The target was a dihydroneopterin aldolase/epimerase domain-containing protein from Chitinophagaceae.

Target sequence: MLTVSLDSIKLLAPHGLYPQEHILGNSFEVDVDVNLPDAQPWPFADYTLIQQTVTKIFNKEGQLLESFVYNIHSALKELFPVSITVRVAVRKLNPPMPGVVGYAQVCYEK

Starting nanobody, numbered sequentially along the chain: EVQLVESGGGVVQPGGSLRLSCVASRIDVAFLSVAWYRQTPGNQRDWLATIRSNGVTFYADSVKGRFTVSRDNAKNTVYLQMNSLRPEDTALYYCRDIIEGYWGQGTLVTVSS

Computed backbone of the complex, before any changes:
Amino acid sequence: MLTVSLDSIKLLAPHGLYPQEHILGNSFEVDVDVNLPDAQPWPFADYTLIQQTVTKIFNKEGQLLESFVYNIHSALKELFPVSITVRVAVRKLNPPMPGVVGYAQVCYEK
Amino acid sequence: EVQLVESGGGVVQPGGSLRLSCVASRIDVAFLSVAWYRQTPGNQRDWLATIRSNGVTFYADSVKGRFTVSRDNAKNTVYLQMNSLRPEDTALYYCRDIIEGYWGQGTLVTVSS
Repeated sequence: MLTVSLDSIKLLAPHGLYPQEHILGNSFEVDVDVNLPDAQPWPFADYTLIQQTVTKIFNKEGQLLESFVYNIHSALKELFPVSITVRVAVRKLNPPMPGVVGYAQVCYEK
Repeated sequence: EVQLVESGGGVVQPGGSLRLSCVASRIDVAFLSVAWYRQTPGNQRDWLATIRSNGVTFYADSVKGRFTVSRDNAKNTVYLQMNSLRPEDTALYYCRDIIEGYWGQGTLVTVSS
């Protein structure tokens, strides 16, 4: 199995439920793993296409964190239809909640 | 907003050919990755083919060898060339931009004698 990964794609976006988040924005990280069959000829892996897909979807207005994860995953499955699985994880850094929390994460793998 | 509109559906006999069009507006089709789907009543949409923005193509096993996806940048259009059509290819056909696409009305293909 061949795995193509981009880890810790860094994004700043005005996503969240609180008004201050929309004004100040939040820092996010995205991990992507695309698992491909180990078969010749090798599937074309386009790291730039993966990064562009994540960025375009993540910059769309008005989406919940779960929706970003699902929409990124769905697009990557359509771009890599021969993939065995695709894993997408999105982390919101320093989330606005009680206490000191490093990040909140939503992950989807299928 | 990106809009892709399907057209070119119709009635053909078994063994016939038909070319569907997917016309883009407000963006150059050269920057899009486009997928074709079809749907029969009461069923989910079935993926048929993908053409990436860099020209790489993929096909579902059910249509490989019979269907060809292509792009014409001058006409801002993606095509689905369907050859050797069978009655089971009767369906409503959709194209969509993989990243920003919404489901449109589709274009109906009927294969019958």

All structures and binding outcomes described here were computed, and none was measured.

## Mutant 1: positions 52 and 98

Swapping the binder's Arg52 to Ala and Ile98 to Val gave a predicted loss against the starting design, the initial reference. Arg52, in CDR2, had packed against target Leu49, Leu79 and Phe80 and hydrogen-bonded to the Leu79 backbone. Ile98, in CDR3, had rested on target Ala75, Glu78 and Leu79. The shorter side chains probably covered less of this surface, although no reliable pose emerged.

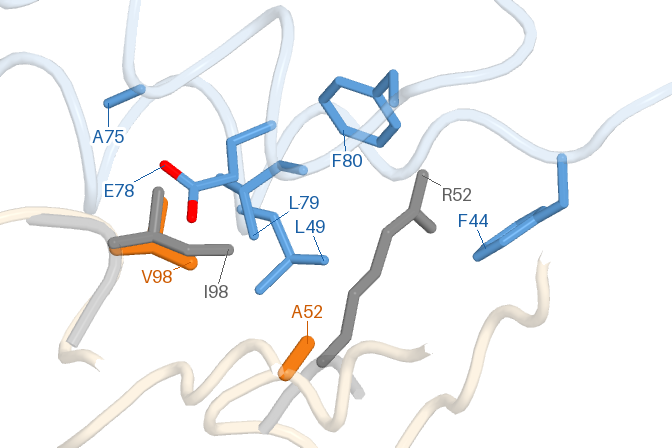
Arg52 to Ala and Ile98 to Val near target Leu49, Glu78 and Leu79, with old side chains gray, new ones orange and target residues blue. These views use one predicted model apiece and draw its polar contacts as dashes; the description keeps to bonds found in a majority of the models.

## Mutant 2: positions 96 and 98

With Arg96 to Tyr and Ile98 to Val, the modelled interaction got weaker. The binder's Arg96, in CDR3, had formed a salt bridge with target Glu78, which neutral tyrosine cannot do, and valine shortened a nearby hydrophobic contact. The mutant's placement was uncertain.

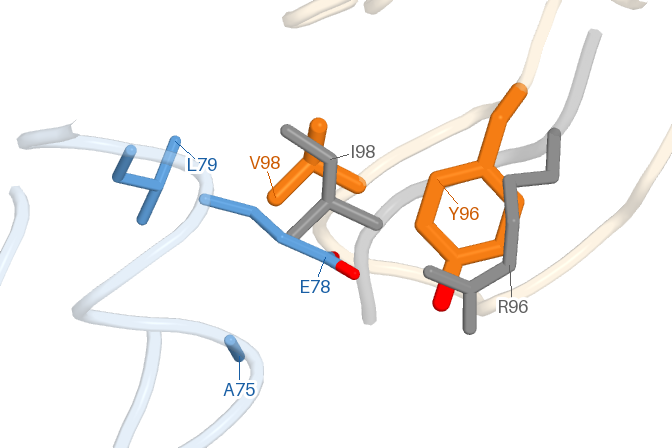
Arg96 to Tyr and Ile98 to Val beside target Ala75, Glu78 and Leu79.

## Mutant 3: positions 35 and 98

Ala35 to Asn with Ile98 to Asn was predicted to diminish binding. Ala35, in CDR1, had only grazed target Glu78. A polar amide at 98 may have suited target Ala75 and Leu79 poorly, but no dependable structure supported this reading.

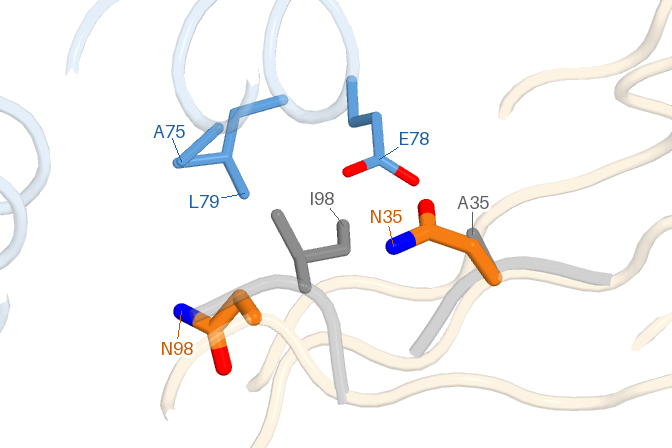
Ala35 to Asn and Ile98 to Asn, laid onto the reference pose near target Ala75, Glu78 and Leu79.

## Mutant 4: positions 52 and 54

Arg52 to Ser and Asn54 to Gln, both in CDR2, produced a predicted loss. Asn54 had lain at the fringe of target Phe44 and Asp46. The pose was unresolved, but serine was plausibly too short to reach the target's Leu79 backbone as arginine had.

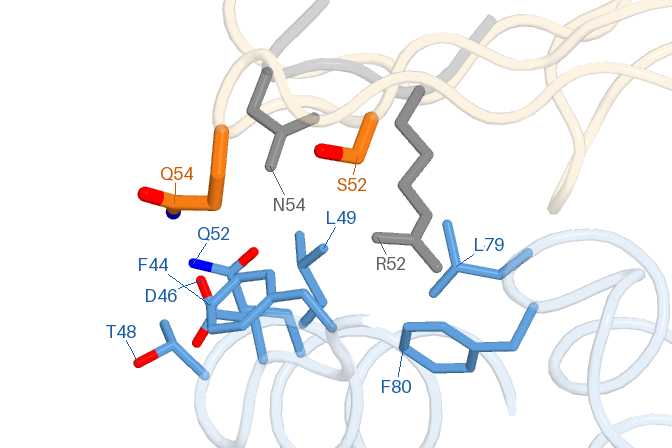
Arg52 to Ser and Asn54 to Gln near target Phe44, Asp46, Leu49 and Leu79.

## Mutant 5: positions 54 and 96

Asn54 to Asp with Arg96 to Tyr left predicted binding essentially unchanged, and the reference stayed. Asp54 brought a like charge near target Asp46, while Tyr96 packed against target Glu78 in place of the salt bridge. Binder Thr50 lost its hydrogen bond to the Glu78 backbone, and binder Ile99 left target Thr53. These contacts did not explain the neutral result, which suggested that the salt bridge was replaceable.

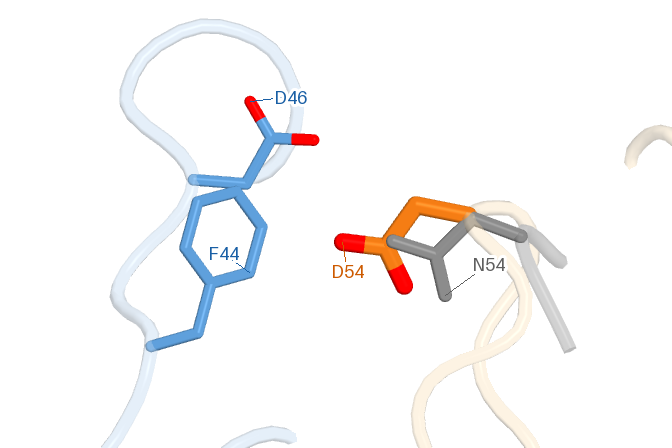
Asn54 to Asp beside target Phe44 and Asp46.

## Mutant 6: positions 52 and 98

The modelled interaction weakened with Arg52 to Trp and Ile98 to Arg. No convincing pose was found. Rigid tryptophan may have fitted badly near target Leu49 and Phe80, while arginine put a charge where isoleucine had met a partly hydrophobic surface.

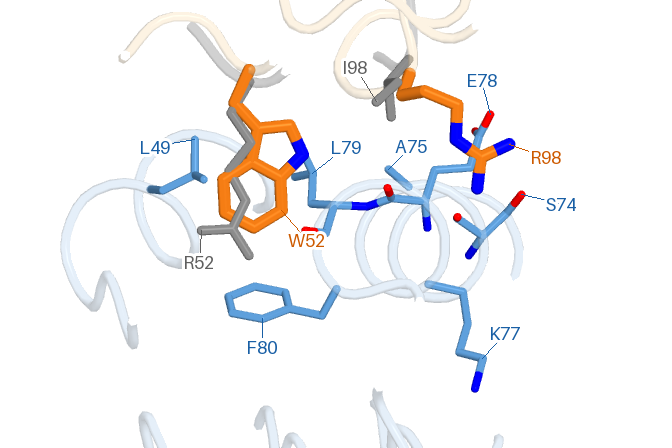
Arg52 to Trp and Ile98 to Arg, laid onto the reference pose near target Leu49, Glu78 and Leu79.

## Mutant 7: positions 98 and 100

Ile98 to Pro and Glu100 to Ser, both in CDR3, gave a predicted gain, and this mutant became the reference. Pro98 covered target Glu78 and Leu79 but no longer Ala75. Ser100, like the glutamate, only brushed target Lys60. Binder Thr50 lost its bond to the target's Glu78 backbone, and binder Arg52 stopped packing on Leu79. The contacts offered no clear reason for the gain.

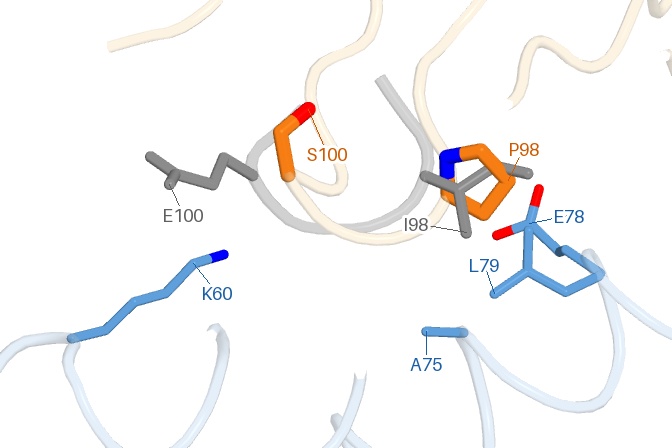
Ile98 to Pro and Glu100 to Ser near target Lys60, Ala75, Glu78 and Leu79.

## Mutant 8: positions 54 and 58

A large predicted loss followed Asn54 to Thr and Phe58 to Gln. Asn54 had no lasting contact in the reference, whereas Phe58, also in CDR2, had lain against target Pro81 and Val82. Removing the ring from this nonpolar patch was the likelier cause, though the mutant could not be reliably placed.

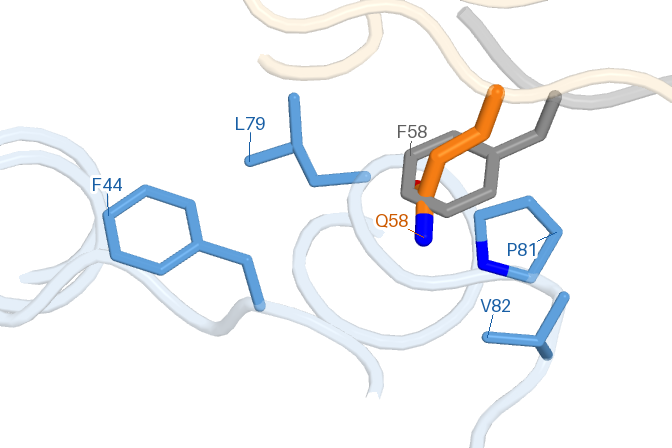
Phe58 to Gln near target Phe44, Pro81 and Val82.

## Mutant 9: positions 52 and 58

Arg52 to Gln with Phe58 to Tyr was predicted to boost binding greatly, making this the new reference. Gln52 kept the contact with target Leu49 and the hydrogen bond to the Leu79 backbone, but left Phe80. Tyr58 still covered target Pro81 and Val82 and added a hydrogen bond to the Phe44 backbone. Binder Ile99 lost a backbone bond to target Lys60. The added bond, or a neutral donor among hydrophobic residues, may have helped; neither swap was tested alone.

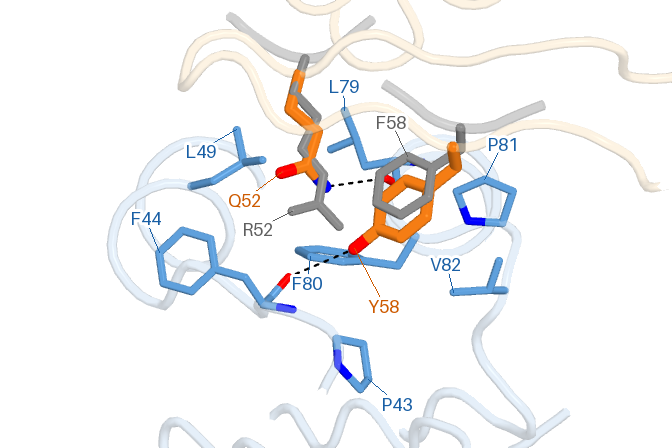
Arg52 to Gln and Phe58 to Tyr among target Phe44, Leu49, Leu79, Pro81 and Val82.

## Mutant 10: positions 58 and 99

Tyr58 to Ser and Ile99 to Tyr made the modelled interaction much weaker. Serine removed the ring from target Pro81 and Val82, and tyrosine added bulk in CDR3 where isoleucine had fitted against target Thr53 and Lys56. With no trustworthy pose, either could have been responsible.

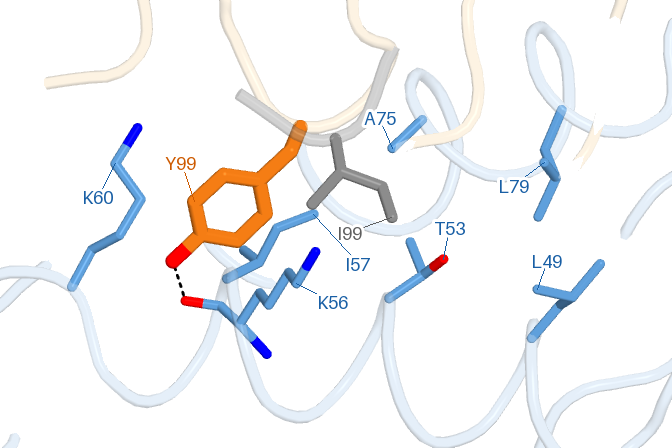
Ile99 to Tyr near target Thr53, Lys56 and Lys60.

## Mutant 11: positions 29 and 98

Val29 to Ala with Pro98 to Ile brought a predicted gain and was carried forward as the reference. The restored isoleucine reached target Ala75 again, alongside Glu78 and Leu79. Position 29, in CDR1, made no consistent contact with either side chain, but nearby binder Phe31 now packed against the target's Gln52 and Lys56, perhaps through a shift of the loop.

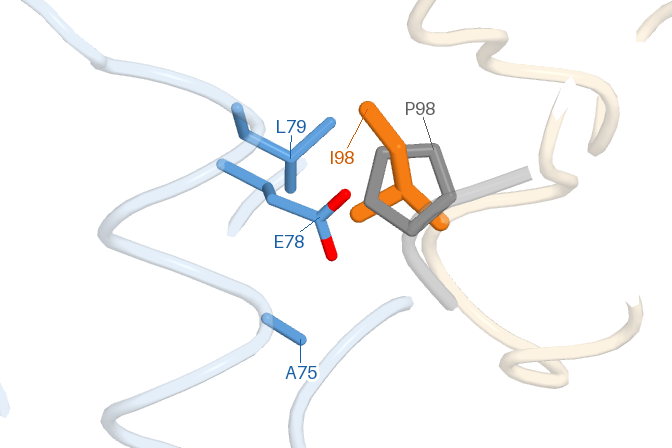
Pro98 to Ile against target Ala75, Glu78 and Leu79.

## Mutant 12: positions 52 and 58

Swapping Gln52 to Met and Tyr58 to Val caused a large predicted loss. Methionine could not donate glutamine's hydrogen bond to the target's Leu79 backbone, and valine offered Pro81 and Val82 less surface than a ring. Both explanations were tentative, since the pose was undetermined.

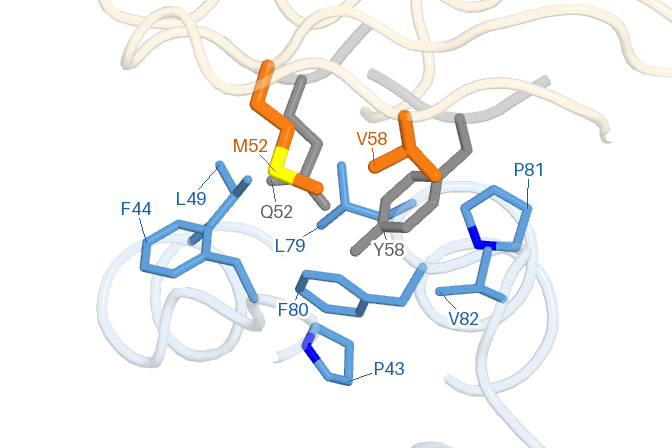
Gln52 to Met and Tyr58 to Val near target Leu49, Leu79, Pro81 and Val82.

## Mutant 13: positions 33 and 100

Ser33 to Asn and Ser100 to Asp made no appreciable predicted difference and were not kept. Both serines had been marginal to the interface. Asn33, in CDR1, packed on target Leu79, and Asp100 formed a salt bridge with target Lys56 and a backbone hydrogen bond to Lys60. Binder Phe31 lost its contact with Lys56, possibly offsetting these additions.

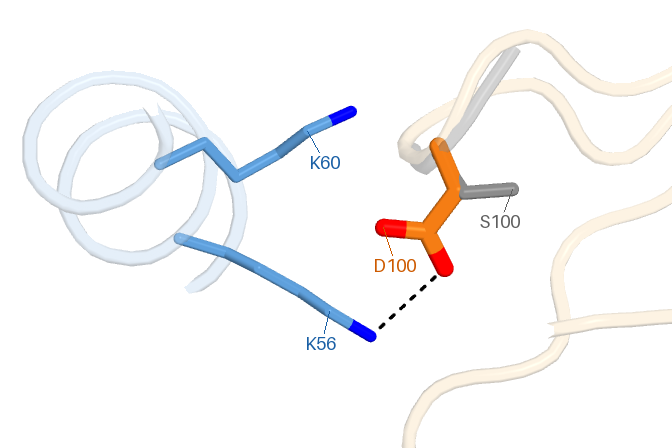
Ser100 to Asp beside target Lys56 and Lys60.

## Mutant 14: positions 52 and 100

Gln52 to Leu with Ser100 to Trp was predicted to diminish binding sharply. Leucine, like methionine, lacked a side-chain donor for the target's Leu79 backbone, and tryptophan placed a large ring near target Lys60. No credible pose was available to distinguish their effects.

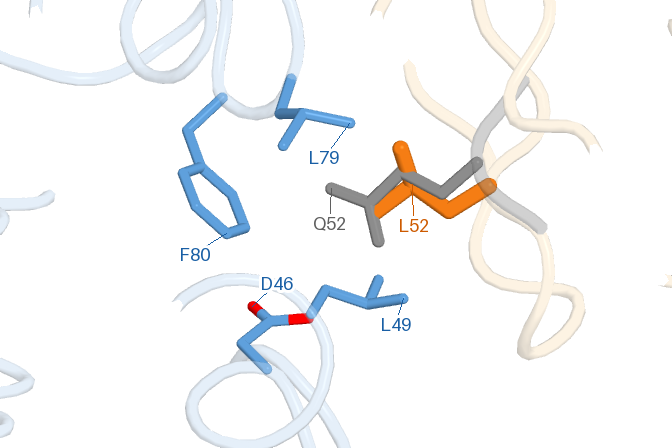
Gln52 to Leu near target Leu49, Leu79 and Phe80.

## Mutant 15: positions 29 and 31

The CDR1 swaps Ala29 to Ile and Phe31 to Leu weakened the modelled interaction. Ile29 made no regular contact, and Leu31 only skimmed target Lys56, where phenylalanine had covered the target's Gln52 and Lys56. Binder Tyr58 regained its bond to the target's Phe44 backbone, absent in the reference, while binder Thr50 lost the bond to Glu78 that the reference had recovered. Reduced packing at 31 probably contributed.

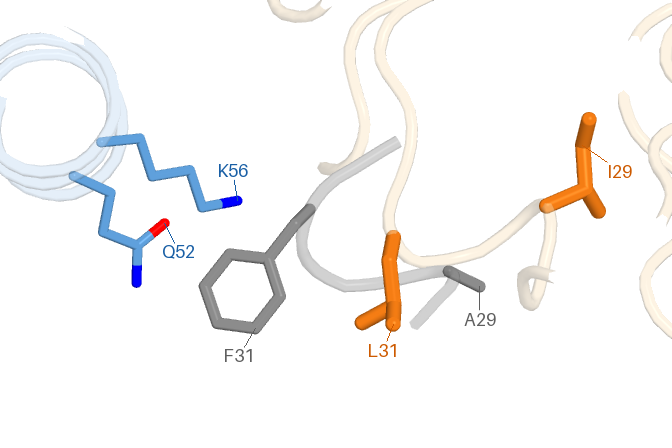
Ala29 to Ile and Phe31 to Leu, with target Gln52 and Lys56.

## Mutant 16: positions 31 and 53

Phe31 to Ser and Ser53 to Tyr gave a predicted loss. In CDR2, Tyr53 turned a glancing contact with target Leu49 into packing and hydrogen-bonded to target Asp46. Ser31, however, scarcely reached target Lys56, suggesting that the missing ring outweighed these new contacts.

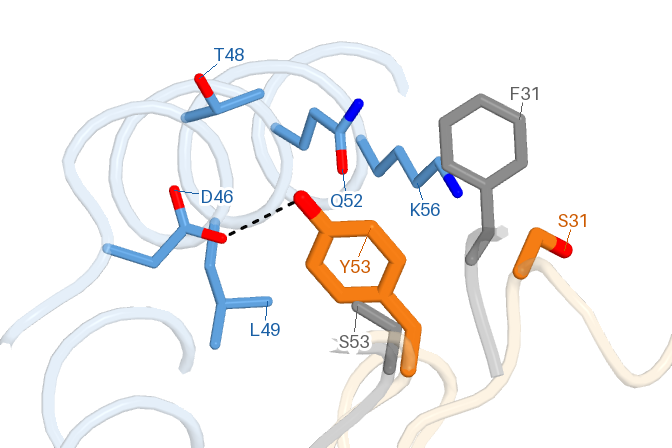
Phe31 to Ser and Ser53 to Tyr near target Asp46, Leu49, Gln52 and Lys56.

## Mutant 17: positions 53 and 58

With Ser53 to Gly and Tyr58 to Pro, the modelled interaction became far weaker. Position 53 remained peripheral to target Leu49, while Pro58 held target Pro81 but lost Val82. Binder Phe31 left the target's Gln52, and binder Thr50 lost its bond to the Glu78 backbone. Proline may have both reduced packing and distorted the binder's backbone.

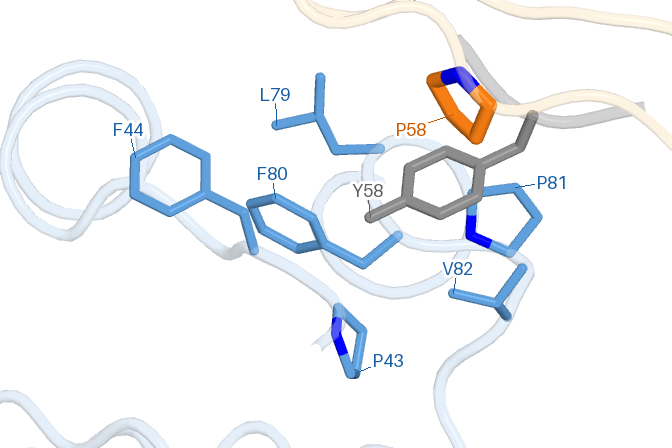
Tyr58 to Pro near target Phe44, Pro81 and Val82.

## Mutant 18: positions 31 and 52

Phe31 to Tyr with Gln52 to Arg resulted in a large predicted loss. Tyr31 preserved the packing on the target's Gln52 and Lys56. Arg52 retained glutamine's contacts, added packing on target Leu79 and Phe80, and bonded to the Phe44 backbone. The contacts therefore did not explain the loss, though burying a charge among hydrophobic residues may have been costly.

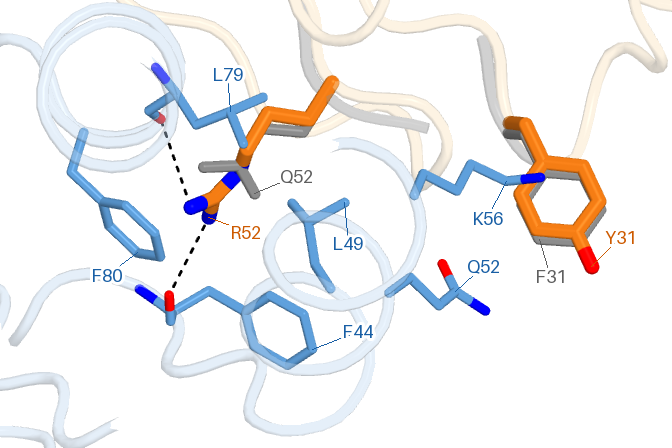
Phe31 to Tyr and Gln52 to Arg near target Phe44, Leu49, Gln52, Lys56 and Leu79.

## What the predictions favored

Mutant 11 was the best design overall, carrying Val29 to Ala, Arg52 to Gln, Phe58 to Tyr and Glu100 to Ser. It showed a large predicted gain over the start, with a moderately confident interface.

Final sequence: EVQLVESGGGVVQPGGSLRLSCVASRIDAAFLSVAWYRQTPGNQRDWLATIQSNGVTYYADSVKGRFTVSRDNAKNTVYLQMNSLRPEDTALYYCRDIISGYWGQGTLVTVSS

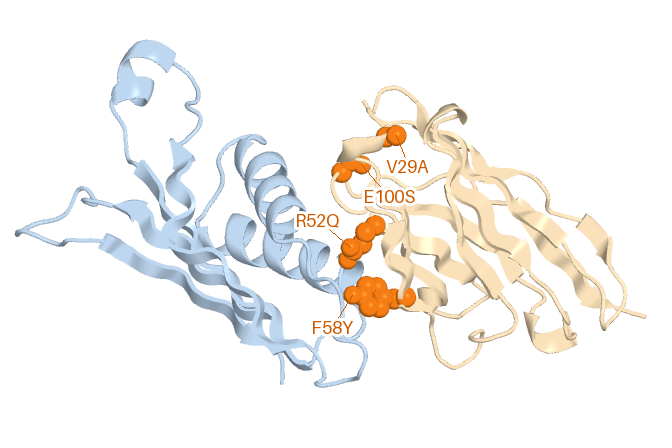
The whole final complex, with the target pale blue, the binder pale orange and side chains differing from the start as orange spheres.

The modelled interface centered on target Glu78 to Val82. Binder Tyr37, Thr50 and Arg96 made polar contacts with Glu78, and binder Trp47 and Thr50 packed on Pro81. At the edge, binder Asn54 bonded to target Asp46 and binder Val56 met target Phe44.

Because swaps came in pairs, individual preferences remained inferences. The predictions favored an aromatic ring at binder position 58 over target Pro81 and Val82, and glutamine at 52 as a neutral donor to the Leu79 backbone. They also favored phenylalanine at 31 against the target's Gln52 and Lys56, isoleucine or proline at 98 over Glu78 and Leu79, and isoleucine at 99 against Thr53 and Lys56. They argued against nonaromatic residues at 31 or 58, small, hydrophobic or charged replacements for glutamine at 52, and extra peripheral contacts made at the expense of this packing.